Scientist: The target is a DUF386 family protein from Eubacteriales.

Target sequence: MIYSKMKYIETYRGIHPNLDKAIDFLLETDLKTLSLGRNEVDGDKVFINRFNYQTIPIEEGAFEAHEKYLDIHLLISGKERIAISDMSCMTIKSKDTIKDGIDCEGPIDQLIFMEPGDVLIAFPHDAHMVKLESSGICEVEKVVVKVLWK

Starting minibinder: GKRIKEMKAEEGSDGQIIVTAIDDDGKEHTGNLYDEDTYDALKKAIAELAKDSDSNTVTVEFDRPVYKSLVKIIETFLKELGLKLIVEGEVLN

Co-folded model of the target and the binder:
């Protein structure tokens, strides 16, 4: 996984062409101008979901991973924590090809605090547990960029 | 004829919207509203199941509180099929 700041996102160009497209779009776009729901950047290769939710207690969280896409997590408002673990340490419970999802269980290796300006990139080998409260239940408005990785 | 027994919706961790229609035989018809292939397959399945219904309303169950914006996306999807949404669960402003 990559944890960084939006102001340094350009540093991560050169890893994958679809990630470059996502980074270039993010550098040129105010996230608050995106529509709620799906926003296309390059068809199914790069798209962005804008949505909102209330955070949950850590004991209600569930780990997941993706096989085809990497995620870029960016907050518009609010705060949350995201748990990260390597997939090699996880027990796979189920797979769902409709959402490109792997449900899994295992220990938490890292617990990353997220607020507007932070960036988290989760690759297929990164199990992640999202929506976790930081200091009580909070409304979060979030963008997740889906980048076709294969 | 087969009919819609149950319908559920969830928002995934990535913000994708997953809708599952369950028919009278217990068969699940699941689609991701942001994935064209499964979206079209789900629309066709729901349209076929709705042909034998006396009601044009569908109750959709959510597993957690959802914002009105999500409800509106699902309402729009069902409206394309001539169906009216009834929400089962808590809706946030």
């Amino acid at each position: 996984m990559i944890y960084s700041k939006m102001k340094y996102i350009e540093t991560y160009r050169g890893i994958h062409p679809n990630l470059d497209k996502a980074i270039d779009f993010l550098l040129e776009t105010d996230l608050k101008t995106l529509s709620l729901g799906r926003n296309e950047v390059d068809g199914d290769k790069v798209f962005i979901n804008r949505f909102n939710y209330q955070t949950i207690p850590i004991e209600e969280g569930a780990f997941e991973a993706h096989e085809k896409y990497l995620d870029i997590h960016l907050l518009i408002s609010g705060k949350e924590r995201i748990a990260i673990s390597d997939m090699s340490c996880m027990t796979i419970k189920s797979k769902d090809t409709i959402k490109d999802g792997i449900d899994c269980e295992g220990p938490i290796d890292q617990l990353i605090f997220m607020e507007p300006g932070d960036v988290l990139i989760a690759f297929p080998h990164d199990a992640h547990m999202v929506k976790l409260e930081s200091s009580g239940i909070c409304e979060v408005e979030k963008v997740v960029v889906k980048v076709l990785w294969k | 004829g087969k009919r819609i027994k149950e319908m559920k919706a969830e928002e995934g961790s990535d913000g994708q919207i997953i809708v599952t229609a369950i028919d009278d035989d217990g068969k699940e018809h699941t689609g991701n509203l942001y994935d064209e292939d499964t979206y079209d397959a789900l629309k066709k399945a729901i349209a076929e199941l709705a042909k034998d219904s006396d009601s044009n309303t569908v109750t959709v169950e959510f597993d957690r509180p959802v914002y009105k914006s999500l409800v509106k996306i699902i309402e729009t999807f069902l409206k394309e099929l001539g169906l009216k949404l009834i929400v089962e669960g808590e809706v946030l402003n």

Colleague: All structures and changes in binding discussed here are computed predictions, not measurements.

Scientist: The binder's loop residue S13 hydrogen-bonds to target E64. How does S13->T affect predicted recognition?

Colleague: Recognition suffers, and the mutant has no reliable pose. Threonine keeps the hydroxyl, so its extra methyl may be awkward here. The starting design remains the baseline.

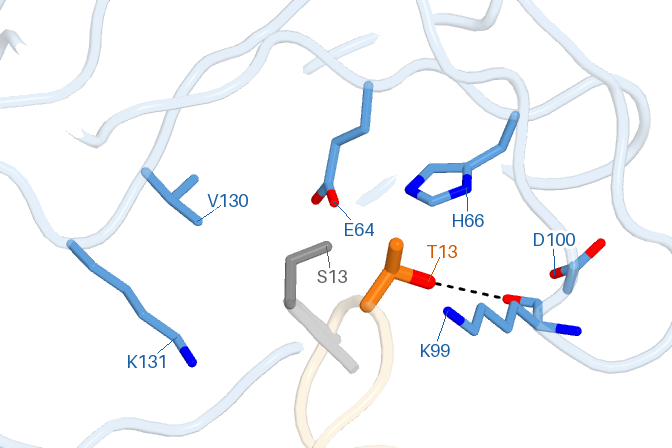
S13->T near target E64, H66 and V130, with the old side chain gray, the new one orange and target residues blue. Only one of the repeated predictions is pictured each time, with dashes for its possible hydrogen bonds; the text follows the consensus of the predictions, so the two can differ.

Scientist: Binder G15, in strand 2, grazes target N49 and F51. Rate G15->R as positive, negative or null for predicted affinity.

Colleague: Strongly negative, most likely. The complex cannot be modelled with confidence, perhaps because there is no room for arginine.

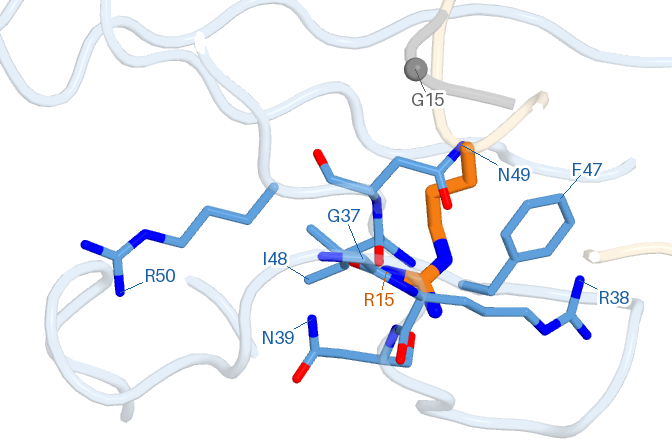
G15->R laid onto the earlier design's pose, near target R38, F47 and N49.

Scientist: Choose a label for G15->A, beside the same target residues: beneficial, detrimental or neutral.

Colleague: Highly detrimental in the prediction, again without a dependable pose. Even a methyl seems too much, suggesting a tight fit or a backbone shape that needs glycine.

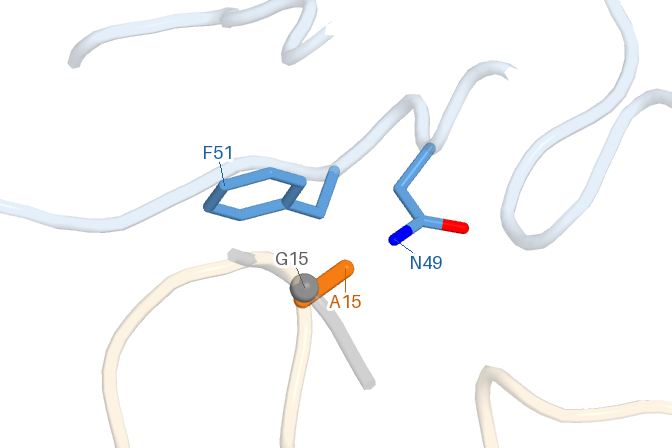
G15->A beside target N49 and F51.

Scientist: Binder G12, in strand 1, brushes target F51 and K131, while S69, in helix 2, brushes target L36 and N52. What does G12->R/S69->N do to predicted affinity?

Colleague: Raises it, making this the new baseline. R12 forms salt bridges with target E64 and D103 and lies against K99, despite their shared positive charge. N69 rests on target L36 and hydrogen-bonds to N52. Binder S13 also gains contact with target V130, and Q16 bonds to target K99's backbone. Both swaps plausibly help, but their contributions cannot be separated.

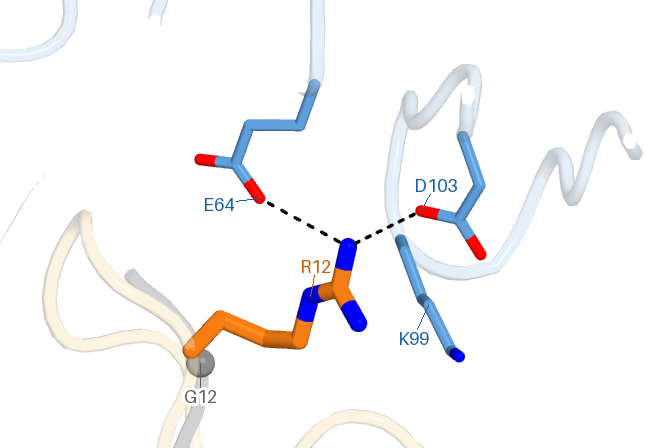
G12->R with target E64, K99 and D103.

Scientist: Binder Q16, in strand 2, now both leans on target K99 and bonds to its backbone. Is Q16->N predicted to bind more poorly than the baseline?

Colleague: No, binding is expected to be comparable. The shorter amide bonds to target N49 instead, while binder N32 loses its bond to target I98's backbone. The gain may offset the losses. Q16 stays.

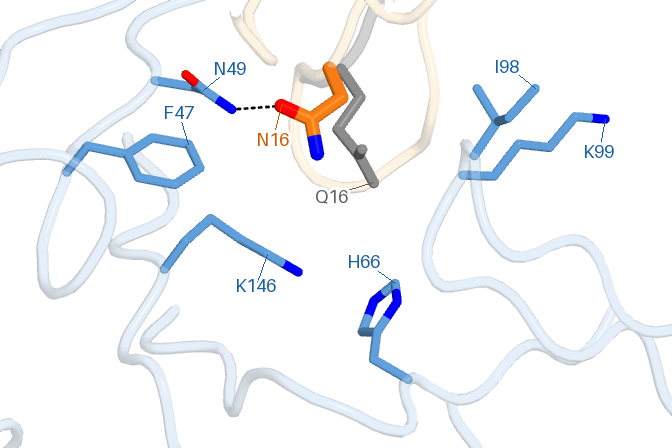
Q16->N near target N49, I98 and K99.

Scientist: Binder T30, in strand 3, rests on target I98, and loop residue D35 has no lasting target contact. Any predicted benefit from T30->P/D35->L?

Colleague: No benefit, no harm. P30 still meets target I98, joined by binder I18, and L35 reaches target F47 and Y69. However, contacts with target K99 and Q54 are lost, which may cancel the gains. Neither swap is kept.

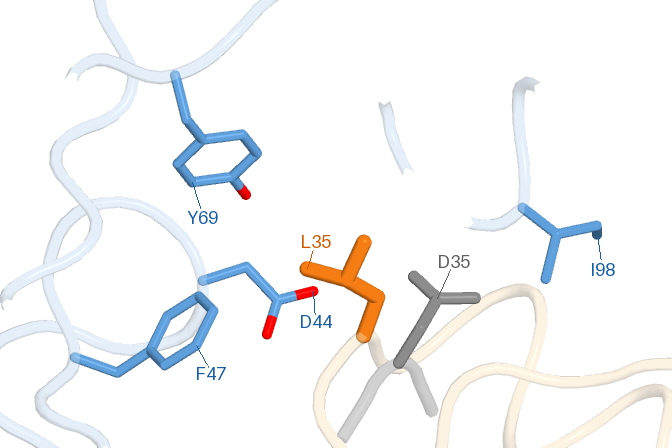
D35->L, from the double mutant, with target D44, F47, Y69 and I98.

Scientist: How does D35->L alone, at that unengaged loop position, affect predicted recognition?

Colleague: Recognition looks essentially the same. Leucine settles against target D44, F47 and Y69, but binder E36 bonds through a backbone atom to D44, bringing two acids together. Some packing on target V130, V144 and K99 also disappears. Contacts seem to be traded rather than added, and D35 stays.

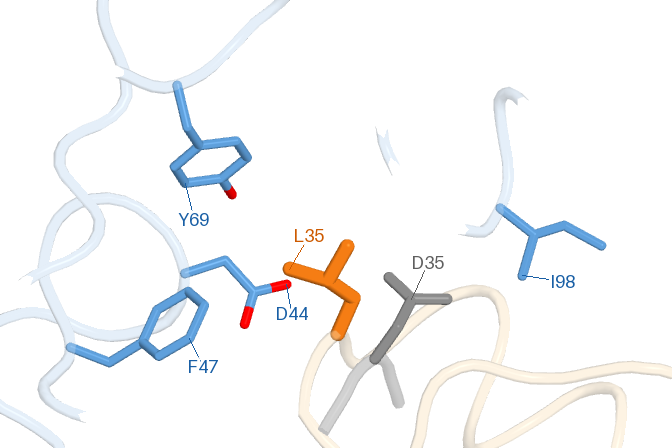
D35->L alone, with target D44, F47 and Y69.

Scientist: The binder's loop residue Y67 lies across target N52, Y53, Q54 and E139. How would you rate Y67->K for predicted affinity?

Colleague: Very negative, most likely. Lysine keeps the N52 contact and forms a salt bridge with E139, but leaves Y53 and Q54. A charge pair apparently cannot replace the ring's broad surface.

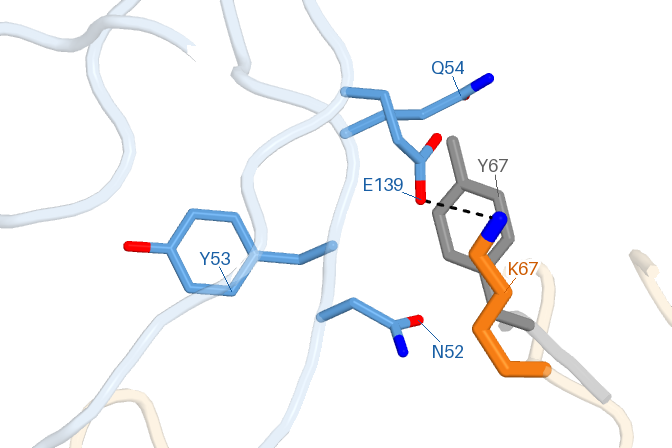
Y67->K with target N52, Y53, Q54 and E139.

Scientist: Binder N32, in strand 3, hydrogen-bonds to target I98's backbone, and Y67 covers the patch just described. Which label fits N32->W/Y67->R?

Colleague: Severely detrimental, as computed, with no trustworthy pose. Losing tyrosine could suffice, given the lysine result, but tryptophan's bulk may also interfere. This pair cannot tell us which matters more.

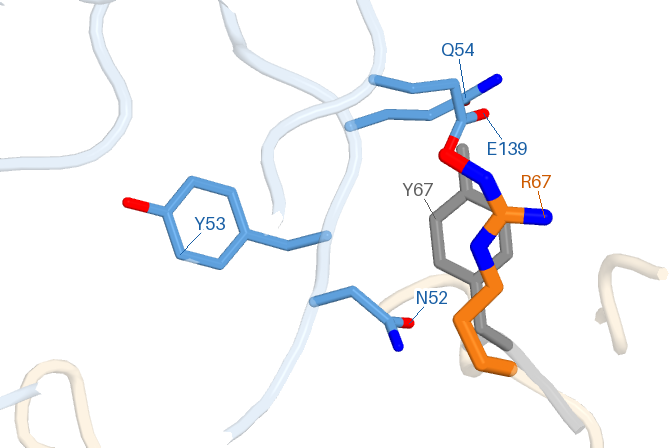
Y67->R with target N52, Y53, Q54 and E139.

Scientist: In the current baseline, binder S13 sits against target V130. What does S13->T do to predicted affinity in this background?

Colleague: Lowers it sharply. Threonine bonds to target E64 and touches V130 and K131, so the contacts don't explain the drop. Still, it fares worse in both backgrounds, hinting that a branched side chain strains this loop.

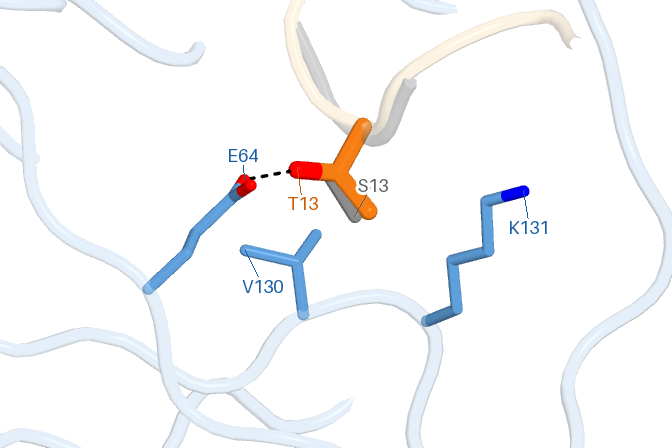
S13->T with target E64, V130 and K131.

Scientist: The binder's loop residue Y34 covers target G37, R38 and N49, with a backbone hydrogen bond to R38. Is Y34->E expected to bind more poorly than the baseline?

Colleague: Yes, much more poorly in the prediction, and its placement is uncertain. Glutamate could in principle pair with R38, but this surface probably needs the flat ring.

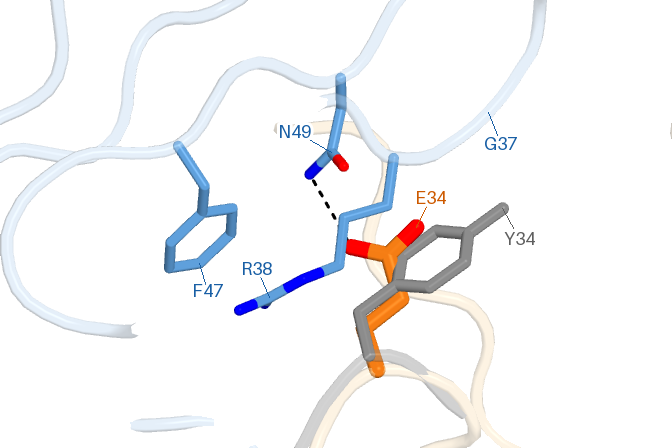
Y34->E near target G37, R38 and N49.

Scientist: Binder E10, in strand 1, skims target K99. Loop residue D14 forms a salt bridge with target K146, touches V144 and makes a backbone bond to N49, though it lies near acidic D71. Any predicted benefit from E10->Q/D14->N?

Colleague: None. It's a major liability, leaving no credible pose. Both swaps remove a negative charge. Losing the K146 salt bridge is my suspicion, but D14->N is never tested alone.

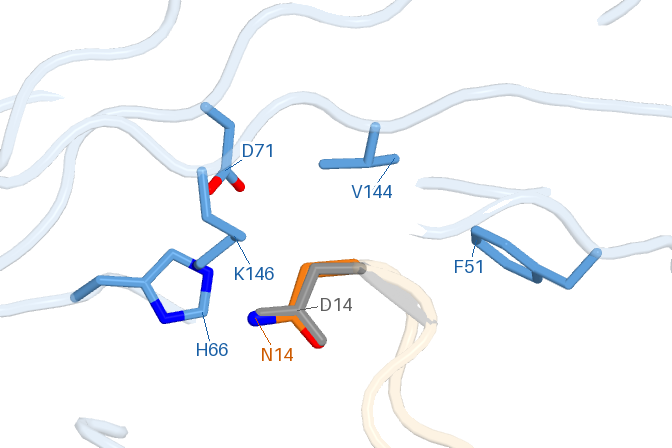
D14->N laid onto the earlier design's pose, near target H66, D71, V144 and K146.

Scientist: Back to binder S13, next to target V130. What is the effect of S13->R on predicted recognition?

Colleague: Recognition suffers badly, and no convincing pose emerges. Together with the threonine results, this suggests little room for anything larger than serine, even with acidic target E64 nearby.

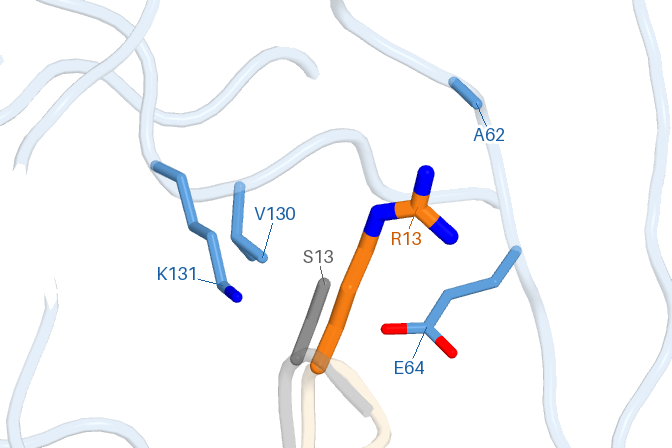
S13->R near target A62, E64, V130 and K131.

Scientist: Binder E10 has only its glancing contact with target K99. Is E10->Y positive, negative or null for predicted affinity?

Colleague: Negative, most likely. Tyrosine engages K99 no better, while binder Q16 and T30 lose their packing on target K99 and I98. The acid may help hold that target loop through attraction to the lysine.

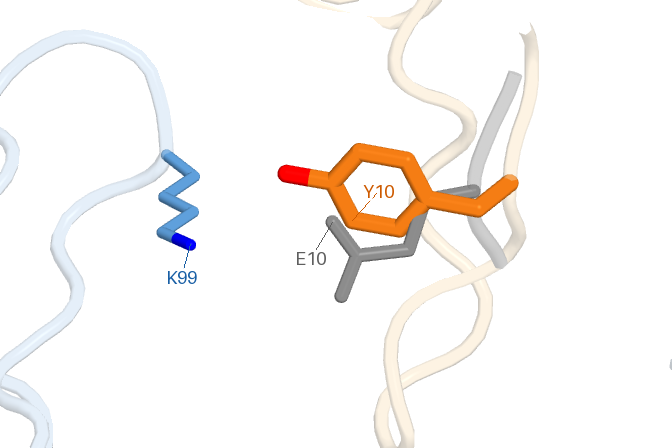
E10->Y beside target K99.

Scientist: Binder E88, in strand 5, makes no persistent contact with the target. What label would you give E88->K?

Colleague: Beneficial, by prediction, and it becomes the baseline. K88 doesn't engage the target either, though binder R64 no longer sits close to the like-charged target K131. The effect may be indirect, and the contacts don't establish a cause.

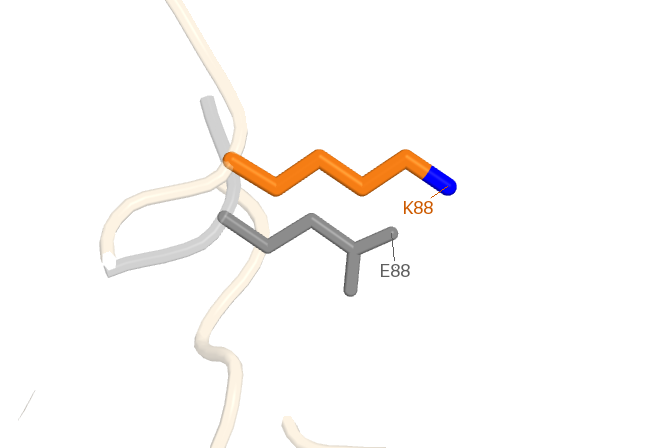
E88->K, with no target residue close enough to be drawn.

Scientist: Binder G15 lightly touches target N49 and F51. What does G15->S do to predicted affinity?

Colleague: Lowers it greatly, with no reliable pose. Serine behaves like alanine and arginine, so the problem is probably having a side chain at all.

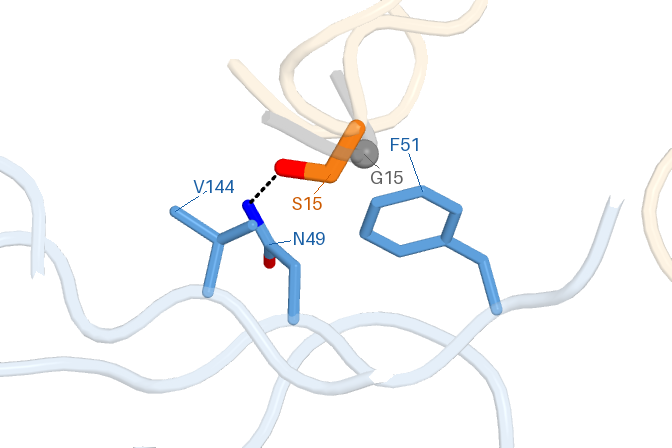
G15->S near target N49, F51 and V144.

Scientist: Binder E11, in strand 1, rests on target F51 and makes a backbone hydrogen bond to K131. Is E11->Q predicted to bind more poorly than the baseline?

Colleague: No, it is expected to bind more strongly, and becomes the baseline. Glutamine keeps both contacts and adds a hydrogen bond to target N52's backbone, while binder S13 gains contact with K131. An amide can donate a hydrogen bond where a carboxylate cannot, and may sit more comfortably against phenylalanine.

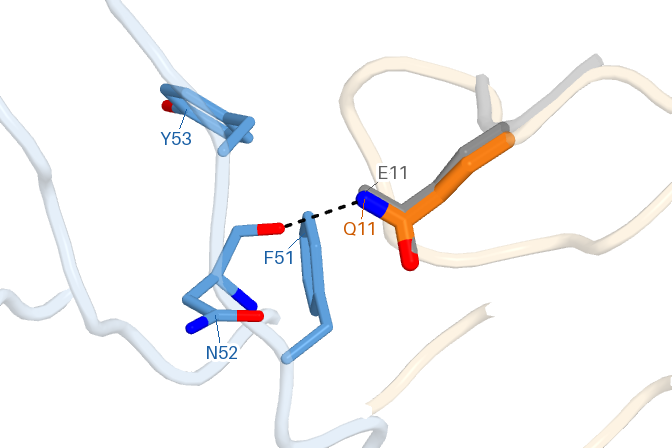
E11->Q with target F51, N52 and Y53.

Scientist: Binder E36, in helix 1, has no regular target partner. Any predicted benefit from E36->S?

Colleague: No benefit, no harm. Serine finds no partner either, and binder L92 loses contact with target Q54 at no evident cost. E36 stays.

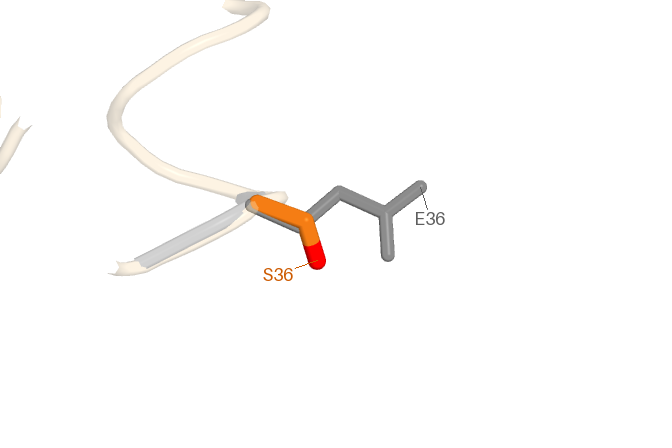
E36->S, with no target residue near enough to be drawn.

Scientist: Which design comes out best overall?

Colleague: The one carrying E11->Q/G12->R/S69->N/E88->K. Its interface is confidently modelled, and it is predicted to bind far better than the starting design.

Final sequence: GKRIKEMKAEQRSDGQIIVTAIDDDGKEHTGNLYDEDTYDALKKAIAELAKDSDSNTVTVEFDRPVYKNLVKIIETFLKELGLKLIVKGEVLN

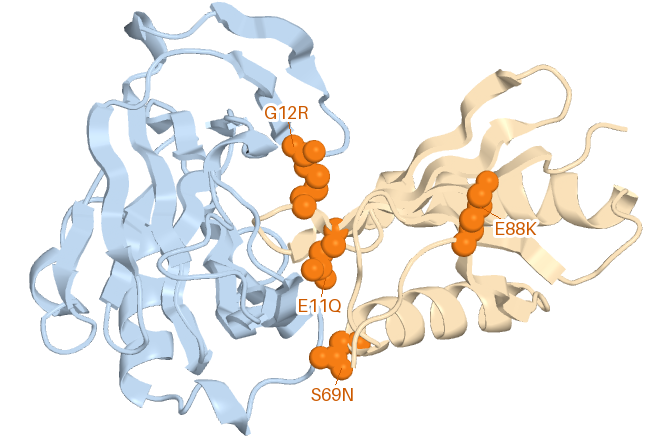
The whole final complex, with the target pale blue, the binder pale orange and side chains that differ from the start as orange spheres.

Scientist: So what does this target want from a binder?

Colleague: The predictions favor a closely fitted stretch at binder positions 11 to 15. That means a neutral amide at 11 against target F51 and N52, a small serine at 13, and glycine at 15. Arginine at 12 pairs with target E64 and D103, and aspartate at 14 with target K146, although both were changed only alongside another swap.

They also favor tyrosine at binder 34, over target G37, R38 and N49, and at 67, over target N52, Y53, Q54 and E139. Binder N69 adds a hydrogen bond to target N52, and lysine is preferred to glutamate at 88 for unclear reasons. Binder positions 16, 30, 35 and 36 tolerate the swaps tried, without gain.

Avoid enlarging binder 13 or 15, replacing either tyrosine with a charged residue, putting tyrosine at 10, or neutralising 10 and 14 together.